The target is a heavy-metal-associated domain-containing protein from Actinomycetes.

Target sequence: MSADYSVSGLTCGSCAGRVSSAIGALDGVNDVQIALVPGGTSTVSVTSSQPISQASVRDAVEKAGYQLTTA

Starting antibody Fv, numbered sequentially along each chain: VH: EVQLEESGPELVRPGTSVKISCKASGYTSTVDILGWVKQRPGHGFEWIGDIVLANGNTTNNEKFRGKAILTADTSSSTAYMQLSSLTSEDSAVYFCARDAGTPESFYYWGQGTSVTVSS VL: DIVLTQAAFSNPVTLGASASISCRSSKSLVDSNGNTFLYWYLQKPGQSPQLLIYQASNRYSGAPDRFSGSGSGTDFTLRISRVEAEDVGVYYCAQHSDDSVTFGGGTKLEIK

In silico complex, binder last:
Amino acid sequence: MSADYSVSGLTCGSCAGRVSSAIGALDGVNDVQIALVPGGTSTVSVTSSQPISQASVRDAVEKAGYQLTTA
Amino acid sequence: EVQLEESGPELVRPGTSVKISCKASGYTSTVDILGWVKQRPGHGFEWIGDIVLANGNTTNNEKFRGKAILTADTSSSTAYMQLSSLTSEDSAVYFCARDAGTPESFYYWGQGTSVTVSS
Amino acid sequence: DIVLTQAAFSNPVTLGASASISCRSSKSLVDSNGNTFLYWYLQKPGQSPQLLIYQASNRYSGAPDRFSGSGSGTDFTLRISRVEAEDVGVYYCAQHSDDSVTFGGGTKLEIK
């Protein structure tokens, strides 16, 4: 299953890699793809074998140093 | 205005450790990441890693595993780098640089800390 | 790791002439969204690096307007129109396209 999230403040590929790694470490996550908008709002697409809570994704993003901005 | 103040020069002996600092002051954004970069004559720049000031989470260049340890004191907005088991190859200028979440990425660099390892 | 290659010296230029500095990447620096993560820095003698160009072609607001960047996926050029004495230093390209950050070896600008 897939879900999209919005993340603000990503600036470069290494920043995106940090976020994708943090989300990828959550149980059940199979793939993380990022449509990077440097300095703006980037879209993070998560493919998982089981439902992943928005709270878990938010925690992973914030631990990486960024902010989840989904409504 | 954003400023990065790095600690002063270090003259140290081989086999010892040194801890240097980078203090961020001025405007604080929601993204506040400090990177560490090594510059030796003839070797250019090498990225060591970076640290999230708000929570101390690090991203590290594997080449520096066991050599450099990054920490932060969030209350003082200060990042630290400890270099261990020093050899002459660790003699360098070490810069901190700030990524505040803008498209420029690491646009502001500290003045550098000179570390000299001599026998 | 992505290797960035620069010549150690530019061809010497006279004051007021144009200079070009090249950077070649071992791997494309373009992501799936079309962003190019190539940056140019100048380190003047005795100073820390200062940003000139971000994302291959965007001039940093603190950099003089005579600096411009161009290039595609693996081949990049920094151009300096009307070179001034204050432009002396070493020019580095850097890439932030994956979870590592790497720098070119630097190109020293010489004025004859």

Every structure and effect described here comes from computational prediction rather than measurement.

## Mutant 1

Heavy-chain D32P/T59W with light-chain N33Y/N35Y probably leaves the antibody binding more tightly than the starting design. This mutant becomes the template, the best design so far and the base for further changes.

In CDR-L1, both asparagines hydrogen-bond to the backbone of target L36. Light-chain Y35 keeps that bond and packs against target L36 and P38, while light-chain Y33 spreads over target G13, A16, I34 and L36 and bonds to the G17 backbone. Heavy-chain W59 trades a hydrogen bond to target R18 for packing against R18 and A64, and heavy-chain position 32 makes no lasting contact. The aromatic rings plausibly help by burying more surface, though no change is tested alone.

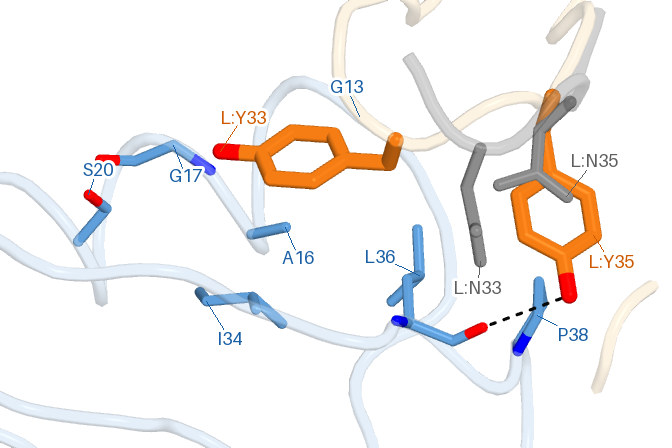
Light-chain N33Y/N35Y near target G13, A16, I34, L36 and P38, with the old binder overlaid on the new pose, old side chains gray, new ones orange and target residues blue. These views use one predicted model apiece and draw its polar contacts as dashes; the text follows the consensus of the predictions, so the two can differ.

## Mutant 2

With heavy-chain P32D/W59T and light-chain Y33N/H96E, the binder is predicted to underperform the template.

Three changes restore starting residues. Heavy-chain T59 only grazes target R18, and light-chain N33 bonds to the backbone of target I34 and L36 but leaves G13 and A16 uncovered. Light-chain E96 keeps the histidine's contacts. Lost aromatic packing is a likely cause, although the new charge may also matter.

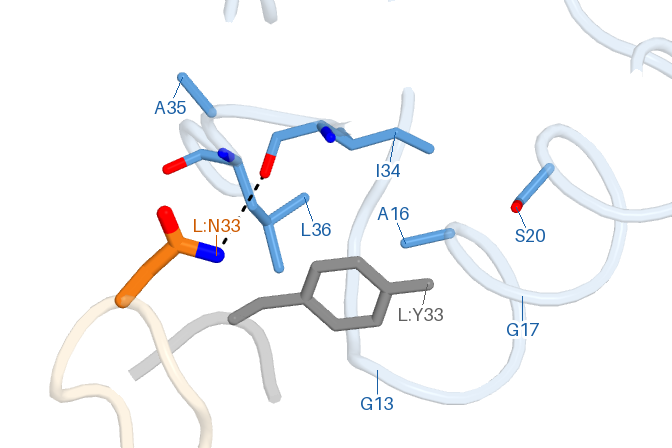
Light-chain Y33N beside target G13, A16, I34, A35 and L36.

## Mutant 3

Against the template, heavy-chain G101N/F106E with light-chain H96L is computed to bind better, and all three changes carry forward.

In CDR-H3, G101 only brushes the target, whereas N101 hydrogen-bonds to the backbone of target G9. Heavy-chain S105 adds a bond to the target T11 backbone. Light-chain L96 preserves the packing against target C12 and the backbone bonds with G13 and S14, and heavy-chain position 106 has no stable contact either way. Better anchoring of CDR-H3 may explain the gain.

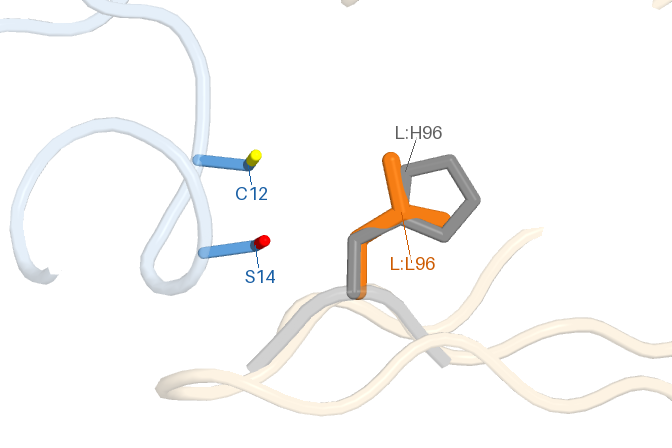
Light-chain H96L beside target C12 and S14.

## Mutant 4

Light-chain D31E/L96N is expected to raise affinity, and this mutant becomes the template.

Like the leucine, light-chain N96 rests against target C12 and shares a backbone bond with G13. At target S14, however, a side-chain hydrogen bond replaces the bond between backbones. A small amide plausibly suits the serine hydroxyl better than leucine does. Light-chain position 31 merely loses a faint contact with target G13, but its effect cannot be separated.

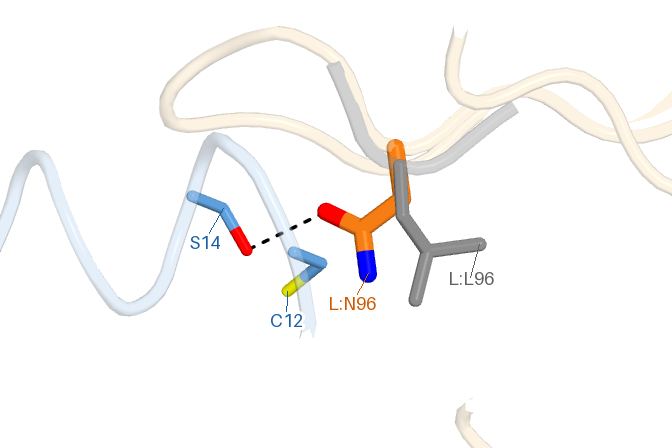
Light-chain L96N beside target C12 and S14.

## Mutant 5

Carrying heavy-chain S105G and light-chain Y33K/F37L, the binder is greatly impaired in predicted binding relative to the template.

Light-chain K33 retains only a trace of contact with target L36, where the tyrosine covers a broad patch. Light-chain L37 still meets target C12 but no longer reaches G13 or L36. Heavy-chain G105 lacks the hydroxyl that bonds to target T11. The largely nonpolar patch seems to need wide rings, though the lost bond may contribute.

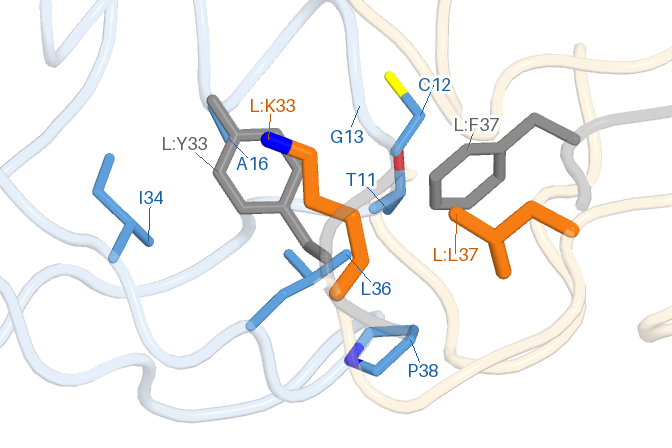
Light-chain Y33K/F37L near target C12, G13, A16, I34 and L36.

## Mutant 6

Heavy-chain W59Y/T102V probably leaves the antibody binding less tightly than the template.

Heavy-chain Y59 still lies against target R18 but, being smaller than tryptophan, misses A64. Heavy-chain V102 packs against target P38, which the threonine only skims, while neighboring heavy-chain N101 and P103 lose their bond to target G9 and packing against G39, respectively. Either the smaller ring or a shifted CDR-H3 could be responsible.

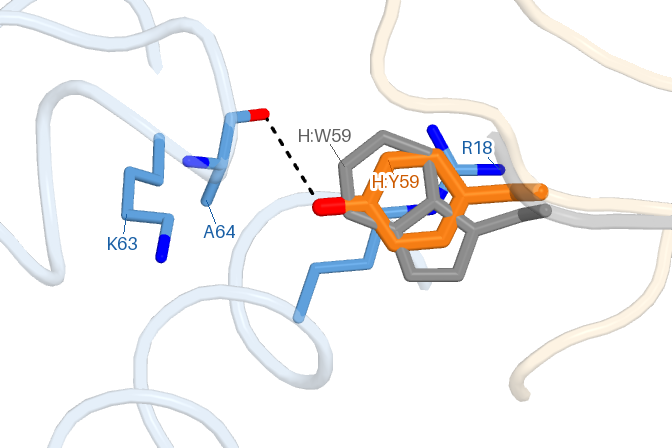
Heavy-chain W59Y beside target R18, K63 and A64.

## Mutant 7

With light-chain Y35R/F37L/S97Y, the binder is predicted to fall far short of the template.

The complex cannot be modelled reliably, so the new contacts are unknown. In the template, light-chain Y35 and F37 together cover target C12, G13, L36 and P38, while light-chain S97 lies at the edge of target G13 and S14. Removing both rings may undermine the interface, and the bulky new tyrosine may fit poorly.

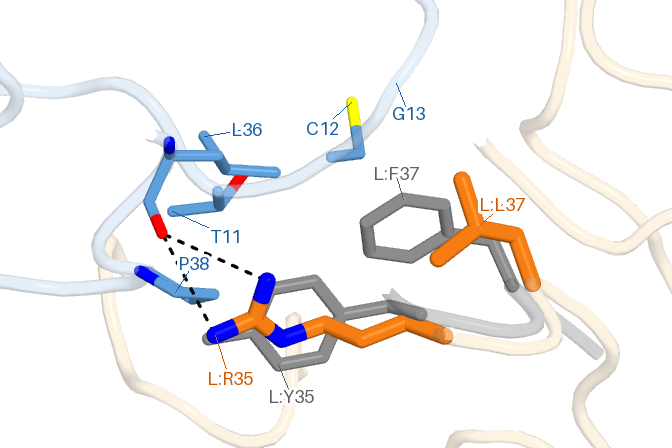
Light-chain Y35R/F37L with target C12, G13, L36 and P38.

## Mutant 8

Against the template, heavy-chain D50Q/V52Y/N57H/P103S is computed to bind far worse.

Neutral heavy-chain Q50 cannot form the aspartate's salt bridge with target R18, and heavy-chain H57 loses the asparagine's bond to the target K63 backbone. Heavy-chain S103 gives up the proline's packing against target G39, while heavy-chain Y52 simply meets target G65 as valine does. CDR-H3 also loses its bond to target G9. With so many losses, no single change can be blamed.

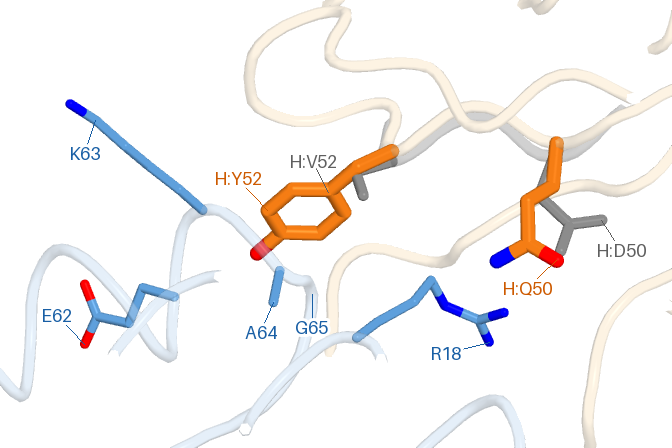
Heavy-chain D50Q/V52Y near target R18, K63, A64 and G65.

## Mutant 9

Heavy-chain V52T/N57H/N101S is expected to lower affinity sharply.

In the template, heavy-chain N57 and N101 hydrogen-bond to the target backbone at K63 and G9. The histidine only packs against target K63, and the shorter serine just grazes target G39. Heavy-chain T52 keeps the valine's contact with target G65. The two amides appear to have the reach and geometry that these backbone sites require.

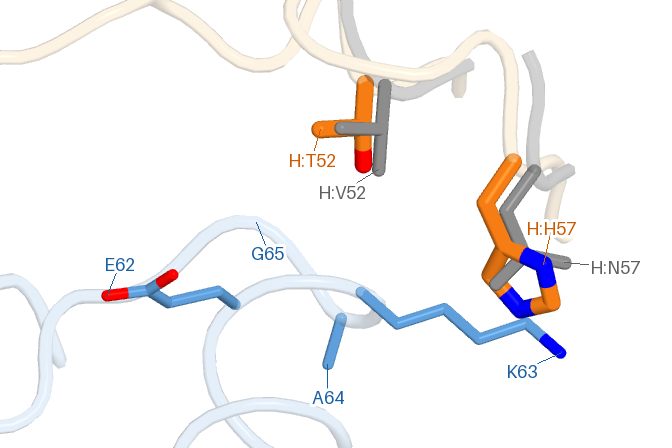
Heavy-chain V52T/N57H near target E62, K63, A64 and G65.

## Mutant 10

Carrying heavy-chain P103Y and light-chain S97V, the binder has weaker predicted binding than the template.

Heavy-chain Y103 keeps the proline's contact with target G39 and adds P38, but heavy-chain N101 and S105 lose their bonds to target G9 and T11. Light-chain V97 remains as peripheral as the serine. Proline may hold CDR-H3 in a shape that supports those bonds, which could matter more than extra packing.

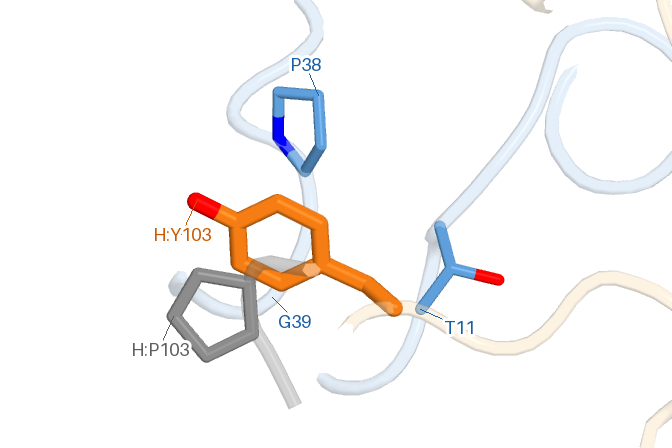
Heavy-chain P103Y near target T11, P38 and G39, with the old binder overlaid on the new pose.

## Mutant 11

Heavy-chain N101G with light-chain Y35N/N96H probably leaves the antibody binding much less tightly than the template.

All three changes restore starting residues. Heavy-chain G101 has no side chain to bond to target G9. Light-chain N35 still bonds to the target L36 backbone but stops packing against that residue, and light-chain H96 holds target S14 through the backbone alone. The bond from heavy-chain S105 to target T11 also goes. The result supports the three template residues as a group.

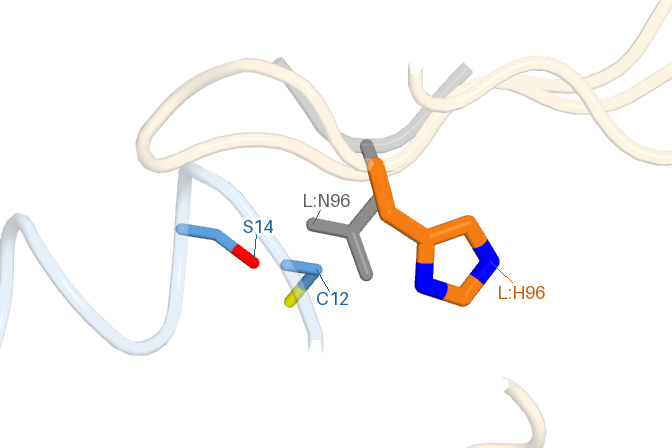
Light-chain N96H beside target C12 and S14.

## Mutant 12

With heavy-chain N57G/N101G and light-chain Y35N/N96R, the binder is predicted to trail the template by a wide margin.

The glycines remove the bonds to the target backbone at K63 and G9, and light-chain N35 scarcely reaches target L36 and P38. Light-chain R96 stays against target C12 and bonds to G13 and S14 through its own backbone, finding no salt bridge. New bonds elsewhere to target T11 and S14 apparently cannot compensate.

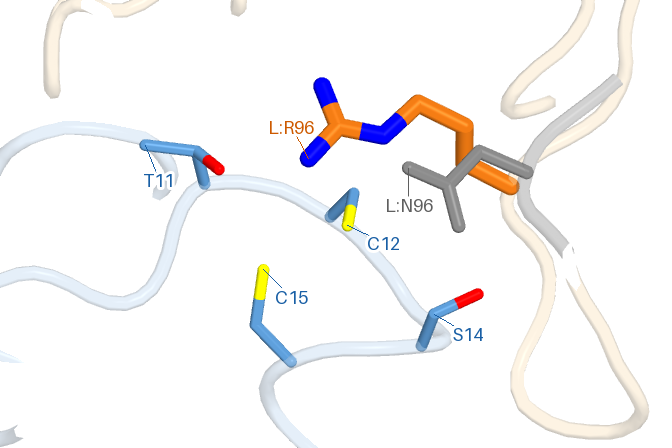
Light-chain N96R near target T11, C12, S14 and C15.

## Mutant 13

Against the template, light-chain S97L/D99E is computed to bind much worse.

Both original CDR-L3 residues touch the target only lightly. Light-chain L97 gains a backbone bond with target S14 and light-chain E99 stays marginal, so the local contacts do not explain the drop. The cause may be indirect, since light-chain Y33 loses its packing against target G13 and A16, and heavy-chain N101 loses its bond to target G9.

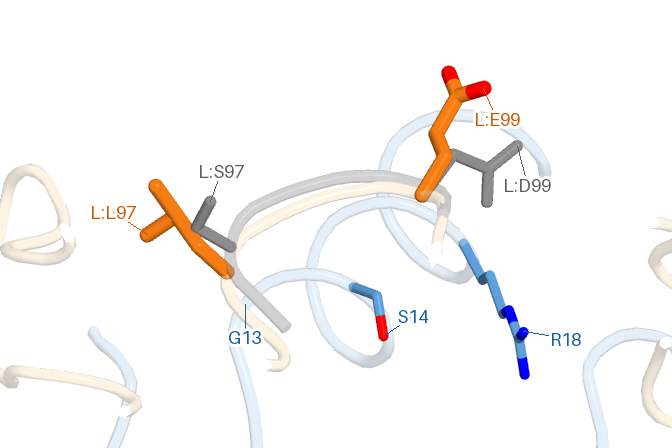
Light-chain S97L/D99E near target G13, S14 and R18.

## Mutant 14

Heavy-chain N55G with light-chain Y33D/F37K/S97N is expected to reduce affinity greatly.

No dependable pose emerges, so only the old contacts offer clues. Light-chain Y33 and F37 cover the target patch around G13 and L36, where burying charged replacements would likely be costly. Heavy-chain N55G also removes the amide that bonds to the target E62 backbone, whereas light-chain S97 has little contact to lose.

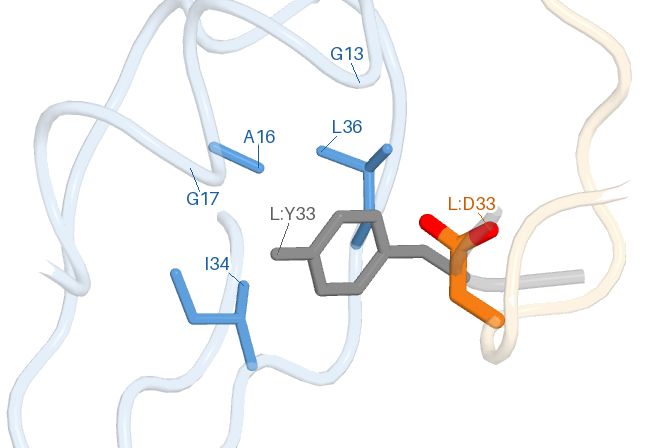
Light-chain Y33D, placed on the template's pose, near target G13, A16, G17, I34 and L36.

## Mutant 15

Carrying heavy-chain D50N and light-chain S32N, the binder is severely impaired in modelled binding relative to the template.

Heavy-chain D50 packs against target R18 and forms a salt bridge with it. Asparagine is similar in size but uncharged, and makes no lasting contact. Light-chain S32N loses only a glancing touch on target G13, and heavy-chain S105 loses its bond to target T11. The missing charge is the likeliest cause, though it is not isolated.

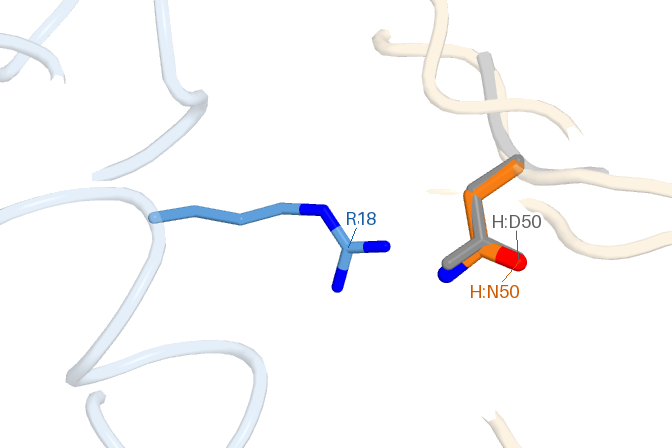
Heavy-chain D50N beside target R18.

## Mutant 16

Heavy-chain T30N with light-chain Y35N/F37K/S97G probably leaves the antibody binding far less tightly than the template.

The pose is too uncertain to assign new contacts. Heavy-chain T30, near target Q67, and light-chain S97 are peripheral in the template. Suspicion therefore falls on light-chain Y35 and F37, whose rings over target C12, G13, L36 and P38 give way to a small amide and a charged chain.

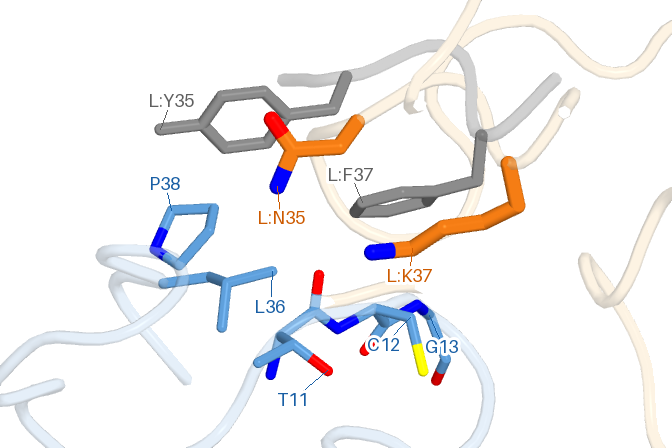
Light-chain Y35N/F37K, placed on the template's pose, near target C12, G13, L36 and P38.

## Mutant 17

With heavy-chain T102P and light-chain S97Q/D99L, the binder is predicted to underperform the template.

Light-chain L99 packs against target G17 and R18, where the aspartate makes little contact, and light-chain Q97 stays peripheral. Heavy-chain P102 loses the threonine's faint contacts, and its neighbors lose the bond to target G9 and the packing against G39. A second consecutive proline may distort CDR-H3, although valine at this position accompanies the same losses.

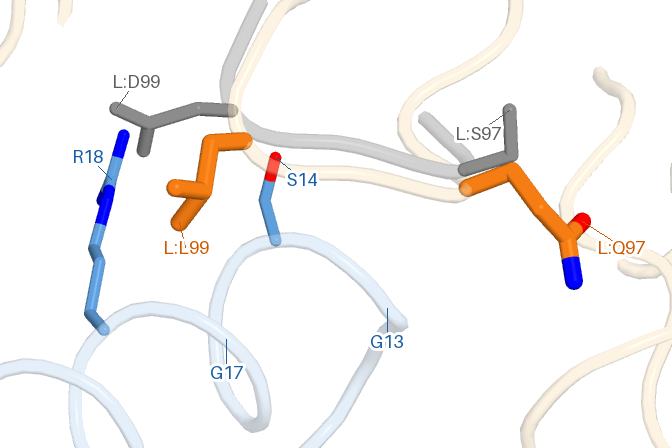
Light-chain S97Q/D99L near target G13, S14, G17 and R18.

## What the predictions favor

Mutant 4 is the best design overall, with far better predicted binding than the start. It carries heavy-chain D32P/T59W/G101N/F106E and light-chain D31E/N33Y/N35Y/H96N.

Final sequence: VH: EVQLEESGPELVRPGTSVKISCKASGYTSTVPILGWVKQRPGHGFEWIGDIVLANGNTWNNEKFRGKAILTADTSSSTAYMQLSSLTSEDSAVYFCARDANTPESEYYWGQGTSVTVSS VL: DIVLTQAAFSNPVTLGASASISCRSSKSLVESYGYTFLYWYLQKPGQSPQLLIYQASNRYSGAPDRFSGSGSGTDFTLRISRVEAEDVGVYYCAQNSDDSVTFGGGTKLEIK

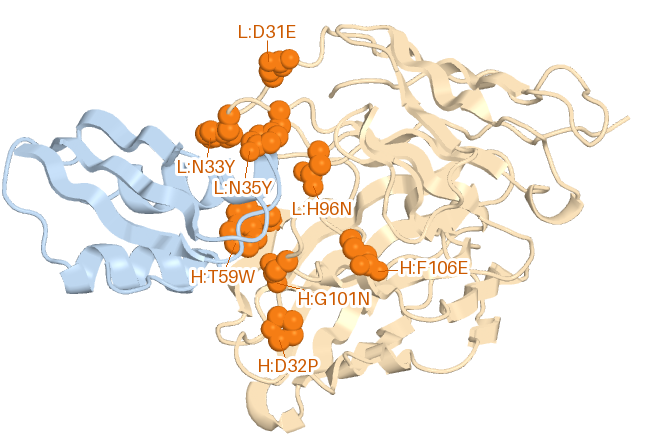
The final complex, with the target pale blue, the binder pale orange and side chains that differ from the start as orange spheres.

The predictions favor aromatic rings at light-chain 33, 35 and 37, covering target C12, G13, A16, I34, L36 and P38, and a small amide at light-chain 96 for target S14. Around target R18, they favor a negative charge at heavy-chain 50 and tryptophan at heavy-chain 59.

Exposed target backbone at E62, K63 and G9 is met by asparagines at heavy-chain 55, 57 and 101. Heavy-chain D99 and S105 hydrogen-bond to target T11, while nonpolar heavy-chain I33, V52 and P103 cover target Y66, G65 and G39. Since changes always come in groups, each preference is an inference.

The predictions disfavor shrinking or charging the CDR-L1 aromatics, neutralizing heavy-chain D50 and replacing the backbone-binding asparagines. They also argue for leaving heavy-chain T102 and P103 and light-chain S97 and D99 alone: every mutant that alters one is predicted to bind worse, even when the new residue gains a contact.